# Substitutions in a minibinder for a DksA-type protein

The target is a DksA C4-type domain-containing protein from the bacterial phylum Armatimonadota. The site considered here spans several helices and nearby loops, and mixes charged, polar and hydrophobic side chains.

Target sequence: MPQHISDDQMAALKQQLLDEKARLESERDAYRGDDRSDTEEGETGDIADYDPNDPADEASNLYDRDRNRATVENANRILAKIGRALQKMDEGTYGLSDVDGAPIPLERLQALPYALATVAQEEQGY

The starting design, and first parent, is a helical minibinder of 67 residues: SSYFERLERALMSTLERAIEYLRETRDYARVLELVEELMRRAPPISPPVYRAAENLARVVEARLAAQ

Structure prediction before any mutation:
Amino acid sequence: MPQHISDDQMAALKQQLLDEKARLESERDAYRGDDRSDTEEGETGDIADYDPNDPADEASNLYDRDRNRATVENANRILAKIGRALQKMDEGTYGLSDVDGAPIPLERLQALPYALATVAQEEQGY
Amino acid sequence: SSYFERLERALMSTLERAIEYLRETRDYARVLELVEELMRRAPPISPPVYRAAENLARVVEARLAAQ
């Protein structure tokens, strides 16, 4: 068990991970459910002023789709790290680097509870 | 490695330096100033940096209140 993290701090970090997991899952699922790629015209509320012949409307629509896809990809990347972090809490290794087992500083974990390596190791590409 | 990726890395580096400054000095008020500036700048560039800054702000605010 990592000794630089108290039981109270571990419980708080686990709650942070669970809260962030739920938020990211909700955000990702909202964007997946709003896909307007079917053969019918989408919901009328957001596109009431949409004009496919107006380049500004077309550019805005393409920008929104690209941003939504990037948001889902980012959420999935972080969710994978959260899953690994929670697994490490079950194993008793949370707070230790996946690279070499070195302690990850508590303040780094408090800012980024899904961190799996030290800053130096992430700068080295691990 | 787009322009936004470089901006995101710079914001993350600033966050990491604020964390190290907190560890070295325990100057909670100064760290809170740095973190609040990150929270203003991060949303258009990096939601993850914004979230991390928000988490750190909560920790630092709790420490200030305990003084």

Each candidate is made from the best design so far, called the parent, and compared with it. All structures and binding effects described here are computed, not measured in a laboratory.

## 1. R51Y and V59L

With R51Y and V59L, both in binder helix 3, predicted affinity decreases. The substitutions replace a positive charge with an aromatic ring and enlarge a hydrophobic side chain. Neither parent nor candidate is placed reliably on the target, so contacts cannot explain the difference.

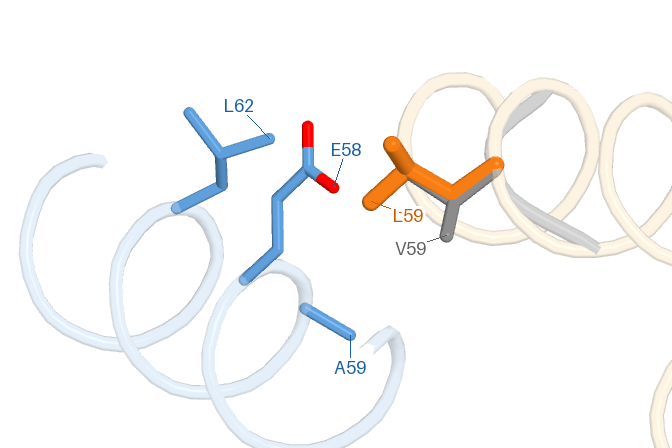
V59L near target Glu58, Ala59 and Leu62, with the parent overlaid on the candidate's pose, the old side chain gray, the new one orange and target residues blue. These views use one predicted model apiece and draw its polar contacts as dashes; the text goes by what most predictions agree on, which may be fewer bonds.

## 2. L22K and N55D

Combining L22K in helix 1 with N55D in helix 3 gives a poorer predicted binder. Both put a charge on a neutral position, but the docking remains too uncertain to say what those charges meet.

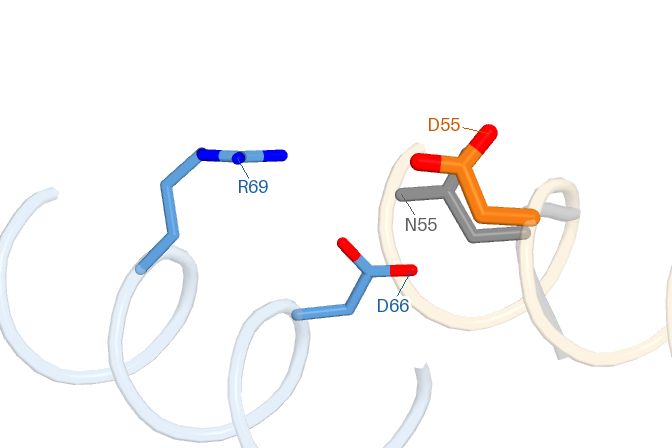
N55D near target Asp66 and Arg69, with the parent overlaid on the candidate's pose.

## 3. E16V and R51H

The candidate carrying E16V and R51H is less likely to bind, by the model. Helix 1 trades an acid for a branched hydrophobic residue, and helix 3 trades arginine for a shorter, mostly neutral ring. Again there are no dependable contacts to interpret.

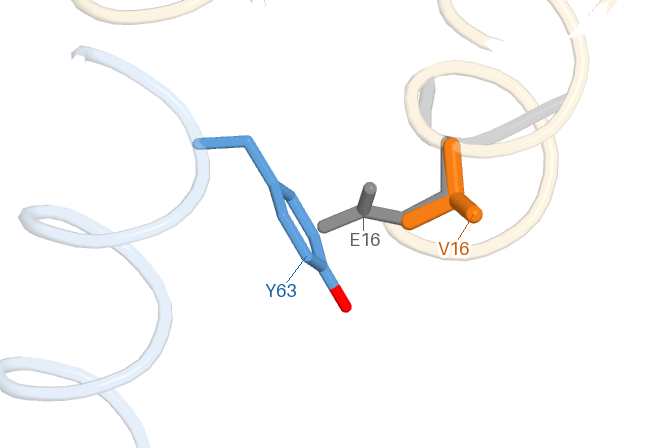
E16V near target Tyr63, with the parent overlaid on the candidate's pose.

## 4. R23L and L56Q

Together, R23L and L56Q are predicted to diminish binding. Helix 1 becomes more hydrophobic and helix 3 more polar, but without a settled pose the cause is unclear. The starting design remains the parent.

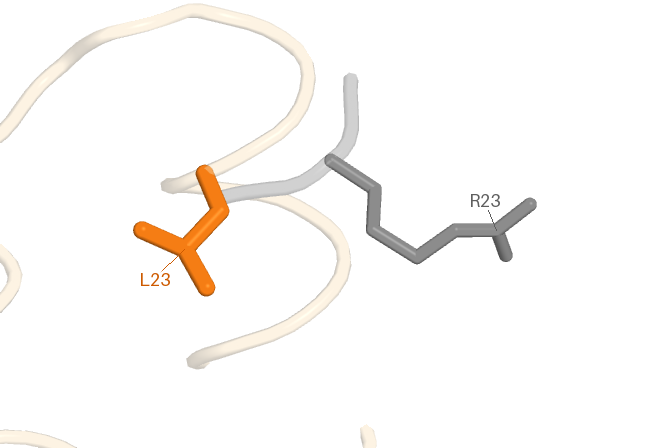
R23L, with the parent overlaid on the candidate's pose and no target residue close enough to draw.

## 5. F4W and R63K

With F4W in helix 1 and R63K in helix 3, predicted affinity increases greatly. The binder now takes a definite position on the target, yet neither the larger ring of Trp4 nor the still positive Lys63 touches it consistently. Their contacts do not explain the gain, and neither substitution can be credited alone. Both are carried forward.

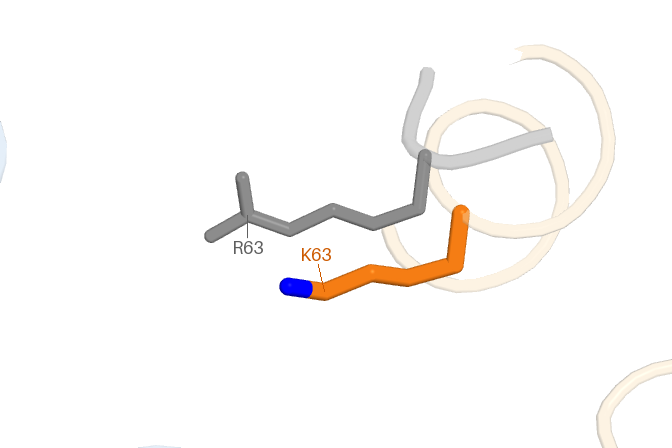
R63K, with no target residue close enough to draw.

## 6. L22A and R23A

A candidate with L22A and R23A, late in helix 1, is predicted to bind far more weakly. In the parent, binder Leu22 rests against target Glu107, while binder Arg23 lies against target Pro105 and forms a salt bridge with the same glutamate. Alanine is probably too short to maintain these contacts, and the candidate no longer docks reliably.

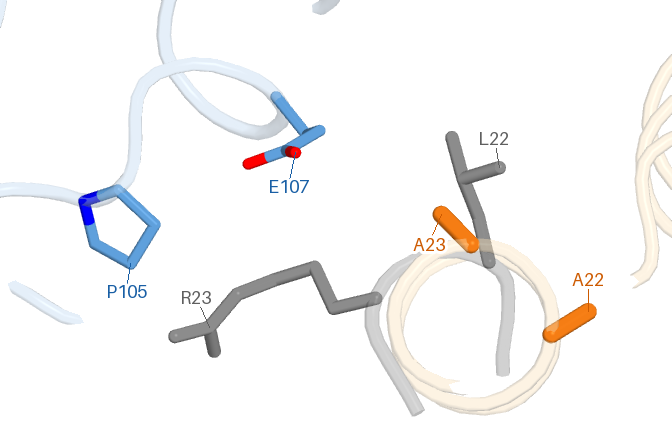
L22A and R23A beside target Pro105 and Glu107, with the candidate overlaid on the parent's pose.

## 7. E16D

The single substitution E16D in helix 1 is predicted to boost binding. Like the glutamate before it, binder Asp16 forms a salt bridge with target Arg108, touches target Val119 and sits near the like charge of target Glu123. Elsewhere, binder Ile19 loses contact with target Ala111. The shorter acid may cost less flexibility to hold in place, although the contacts show no clear cause. This candidate becomes the parent.

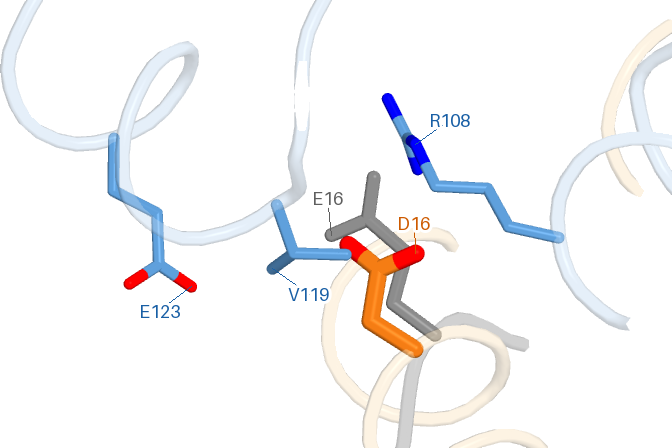
E16D among target Arg108, Val119 and Glu123.

## 8. D16I and L22N

Introducing D16I and L22N into helix 1 makes a far poorer predicted binder. Isoleucine cannot reproduce the salt bridge from binder Asp16 to target Arg108, and asparagine offers less nonpolar surface than binder Leu22 against target Glu107. Either loss could explain why no dependable pose remains.

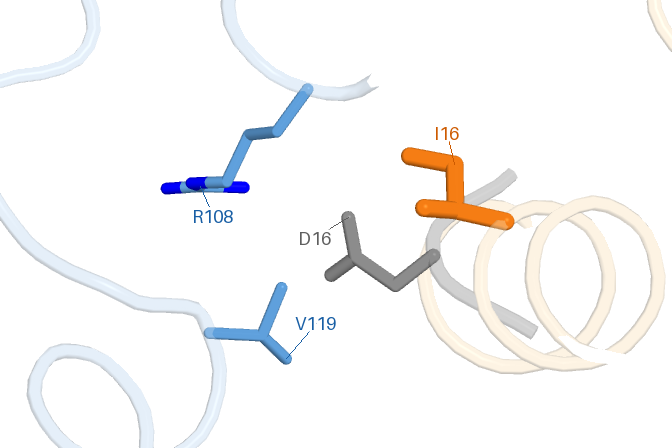
D16I beside target Arg108 and Val119, with the candidate overlaid on the parent's pose.

## 9. I19A and R26L

With I19A in helix 1 and R26L in the following loop, the design is much less likely to bind, by the model. In the parent, Ile19 lies against target Glu107 and Arg108, and Arg26 pairs with the charge of that glutamate. The candidate gives up both bulk and charge here, and its placement becomes uncertain. Long charged side chains have hydrocarbon stems, which may be why isoleucine suits this patch.

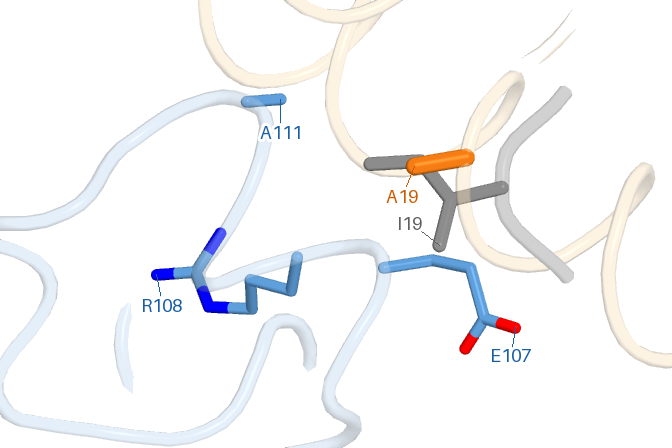
I19A beside target Glu107, Arg108 and Ala111.

## 10. I19V and R51N

Predicted affinity decreases sharply with I19V and R51N. Binder Val19 still meets target Glu107 and Arg108. In helix 3, Asn51 keeps contact with target Arg23 and hydrogen-bonds to target Glu20, but lacks the arginine's salt bridge to target Glu27. The binder also shifts, and its Asp16 is no longer close to target Glu123. The lost salt bridge is a plausible cause, though the smaller valine may contribute.

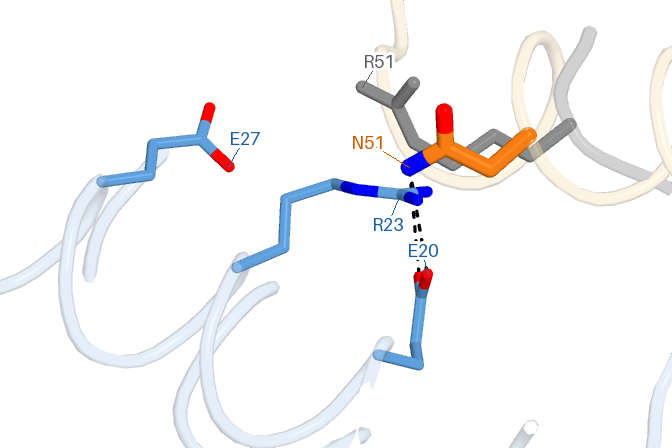
R51N among target Glu20, Arg23 and Glu27.

## 11. R26W and D27E

The loop substitutions R26W and D27E yield a better predicted binder. Binder Arg26 gives up its salt bridge to target Glu107, and neither new residue holds a lasting contact with the target. As the pose shifts, binder Arg23 also leaves that glutamate, and binder Glu5 approaches the like charge of target Glu73.

In exchange, binder Trp4 settles against target Tyr63 and Arg67, and binder Asp16 moves clear of target Glu123. The benefit may therefore be indirect, arising from the new placement. Both substitutions are kept.

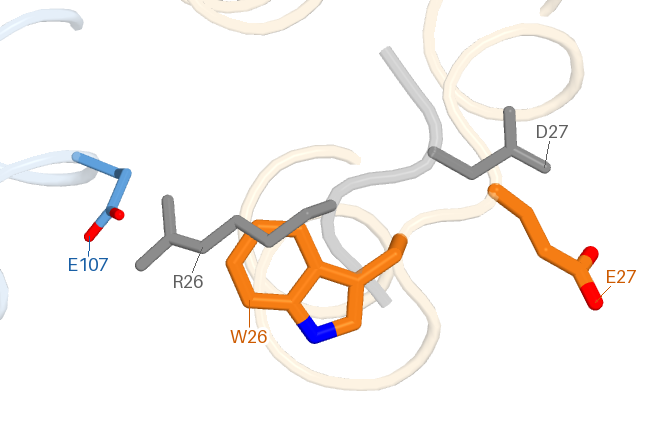
R26W and D27E, shown with target Glu107.

## 12. P48A and R51S

In helix 3, P48A and R51S are predicted to diminish binding greatly. Binder Pro48 fits against target Leu24 and Ile78, whereas alanine only grazes that region. Binder Ser51 hydrogen-bonds to target Glu20 and Arg23, but cannot replace the arginine's salt bridges to target Glu20 and Glu27. Together with candidate 10, this suggests that a short neutral side chain serves these acids poorly, although neither candidate isolates position 51.

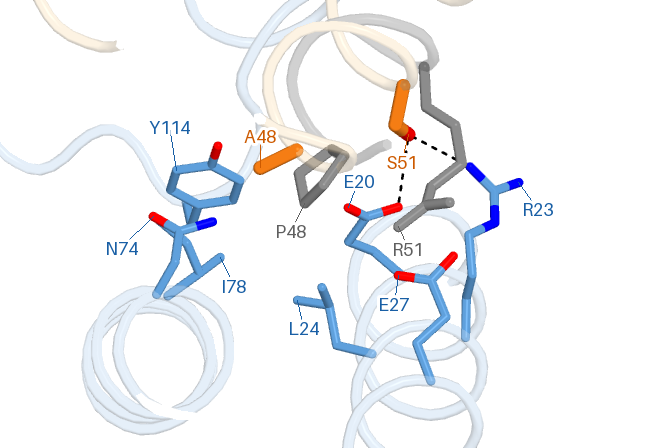
P48A and R51S with target Glu20, Arg23, Leu24, Glu27, Asn74, Ile78 and Tyr114.

## 13. I45Y and A52G

The candidate with I45Y and A52G is predicted to bind much more weakly. In the parent, loop residue Ile45 only brushes target Arg67, while Ala52 in helix 3 sits against target Leu112. Glycine removes that methyl group and tends to destabilize helices, and tyrosine adds bulk to the loop. Either might account for the loss of reliable docking.

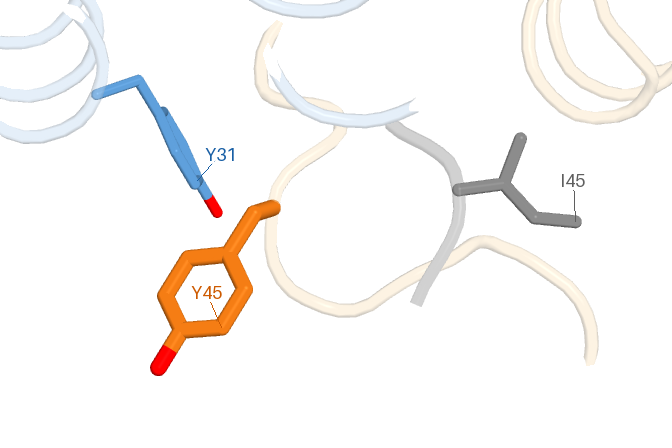
I45Y near target Tyr31, with the candidate overlaid on the parent's pose.

## 14. L56I

With L56I alone, predicted affinity decreases steeply. This helix 3 position still touches target Ala111, but contacts disappear elsewhere: binder Glu20 with target Val119, binder Leu22 with target Glu107, and binder Ala52 with target Leu112. Isoleucine has the same atoms as leucine but branches closer to the backbone. That difference in shape apparently disturbs how helices 1 and 3 sit on the target.

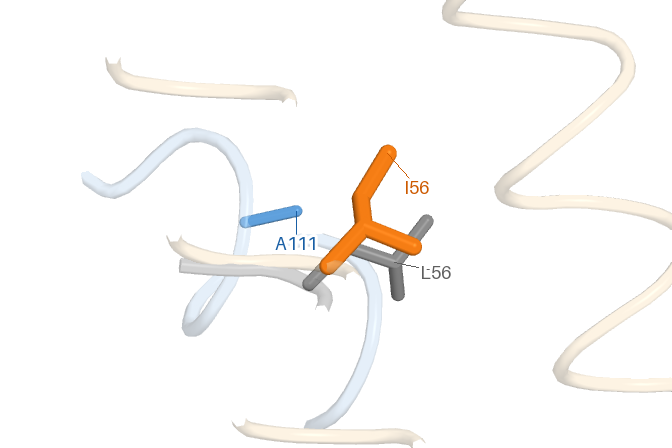
L56I beside target Ala111.

## 15. E20K and S46D

Pairing E20K in helix 1 with S46D in the loop before helix 3 gives a much poorer predicted binder. Binder Glu20 rests on target Val119 and binder Ser46 skims target Asn74, whereas neither replacement keeps a stable contact. The backbone hydrogen bond between binder Pro44 and target Arg67 also disappears. These losses seem to outweigh any relief from binder Glu5 moving away from target Glu73.

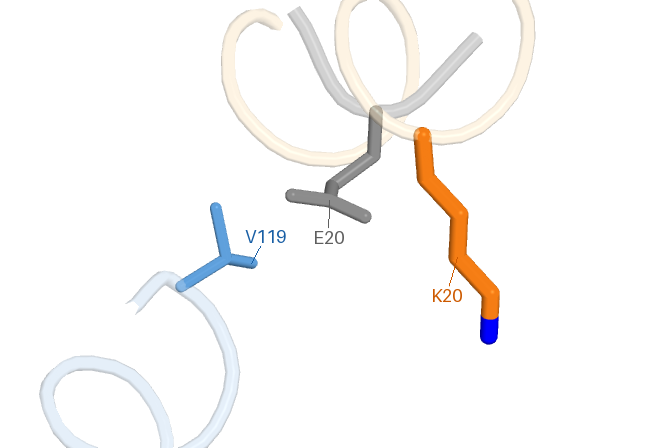
E20K, shown with target Val119.

## 16. E8N and K63L

The design bearing E8N and K63L is far less likely to bind, by the model. In the parent, Glu8 in helix 1 touches target Asn74 and forms a salt bridge with target Arg77. Binder Lys63 in helix 3 now lies against target Glu107 and pairs with its charge. The neutral replacements can make neither salt bridge, which may be why the pose becomes uncertain.

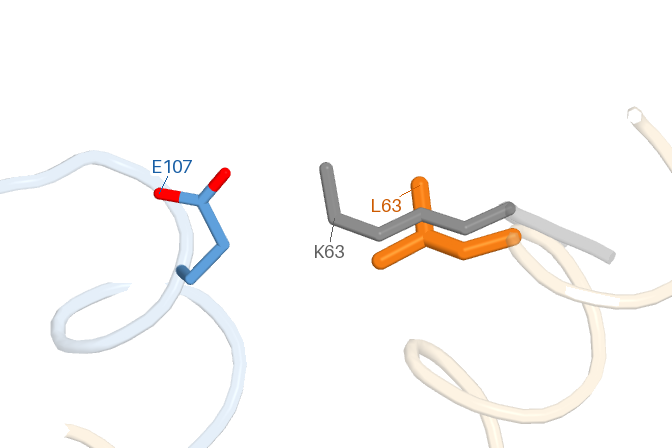
K63L beside target Glu107, with the candidate overlaid on the parent's pose.

## 17. E8M and P48D

With E8M and P48D, the candidate is predicted to bind more tightly. Binder Met8 forgoes the salt bridge to target Arg77 and lays its flexible, nonpolar side chain across target Ala70, Thr71 and Asn74. Binder Asp48 loses the proline's contact with target Leu24, but stays against target Ile78 and hydrogen-bonds to target Asn74. Binder Ser2 also gains a hydrogen bond to target Asp66. The new packing and hydrogen bonds plausibly outweigh the losses, and both substitutions are carried forward.

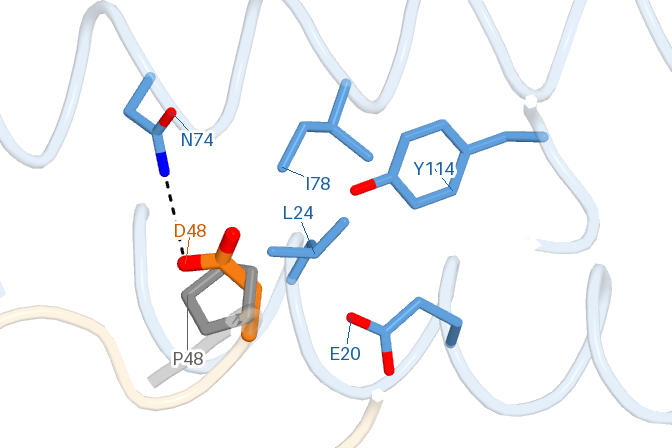
P48D among target Glu20, Leu24, Asn74, Ile78 and Tyr114.

## The final design and what the target favors

Candidate 17 is the best overall, and a far better predicted binder than the starting design. It carries F4W, E8M, E16D, R26W, D27E, P48D and R63K.

Final sequence: SSYWERLMRALMSTLDRAIEYLRETWEYARVLELVEELMRRAPPISPDVYRAAENLARVVEAKLAAQ

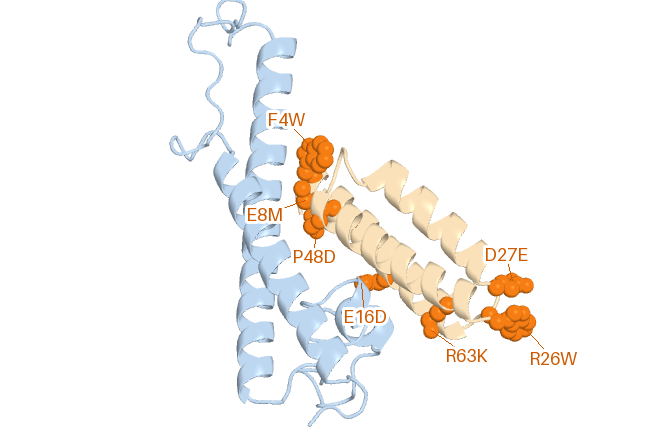
The final complex, with the target pale blue, the binder pale orange and side chains that differ from the start as orange spheres.

The predictions favor a nonpolar binder face over the target stretch from Glu107 to Leu112. Binder Met12, Leu15 and Ala52 cover target Leu112, binder Ile19 and Leu56 meet target Ala111, and binder Leu22 and Val59 lie against target Glu107. Shape matters on this face: at position 56, leucine is strongly preferred to isoleucine.

Around it, the predictions favor complementary charges. Binder position 16 suits an acid facing target Arg108, with aspartate preferred to glutamate. Binder Arg51 reaches target Glu20 and Glu27, and binder Lys63 pairs with target Glu107. Along the target stretch from Tyr63 to Ile78, the favored binder has a large aromatic residue at position 4, a flexible hydrophobic one at 8 and a short hydrogen-bond acceptor at 48, although each enters alongside another substitution.

Besides L56I, the predictions argue against shrinking binder Ile19, replacing binder Leu22 with a small or polar residue, and removing the charge at binder position 16 or 51. These warnings recur, but rest on paired substitutions. Not every salt bridge needs preserving: those from binder positions 8 and 26 are lost in candidates that gain packing and whose predicted affinity increases.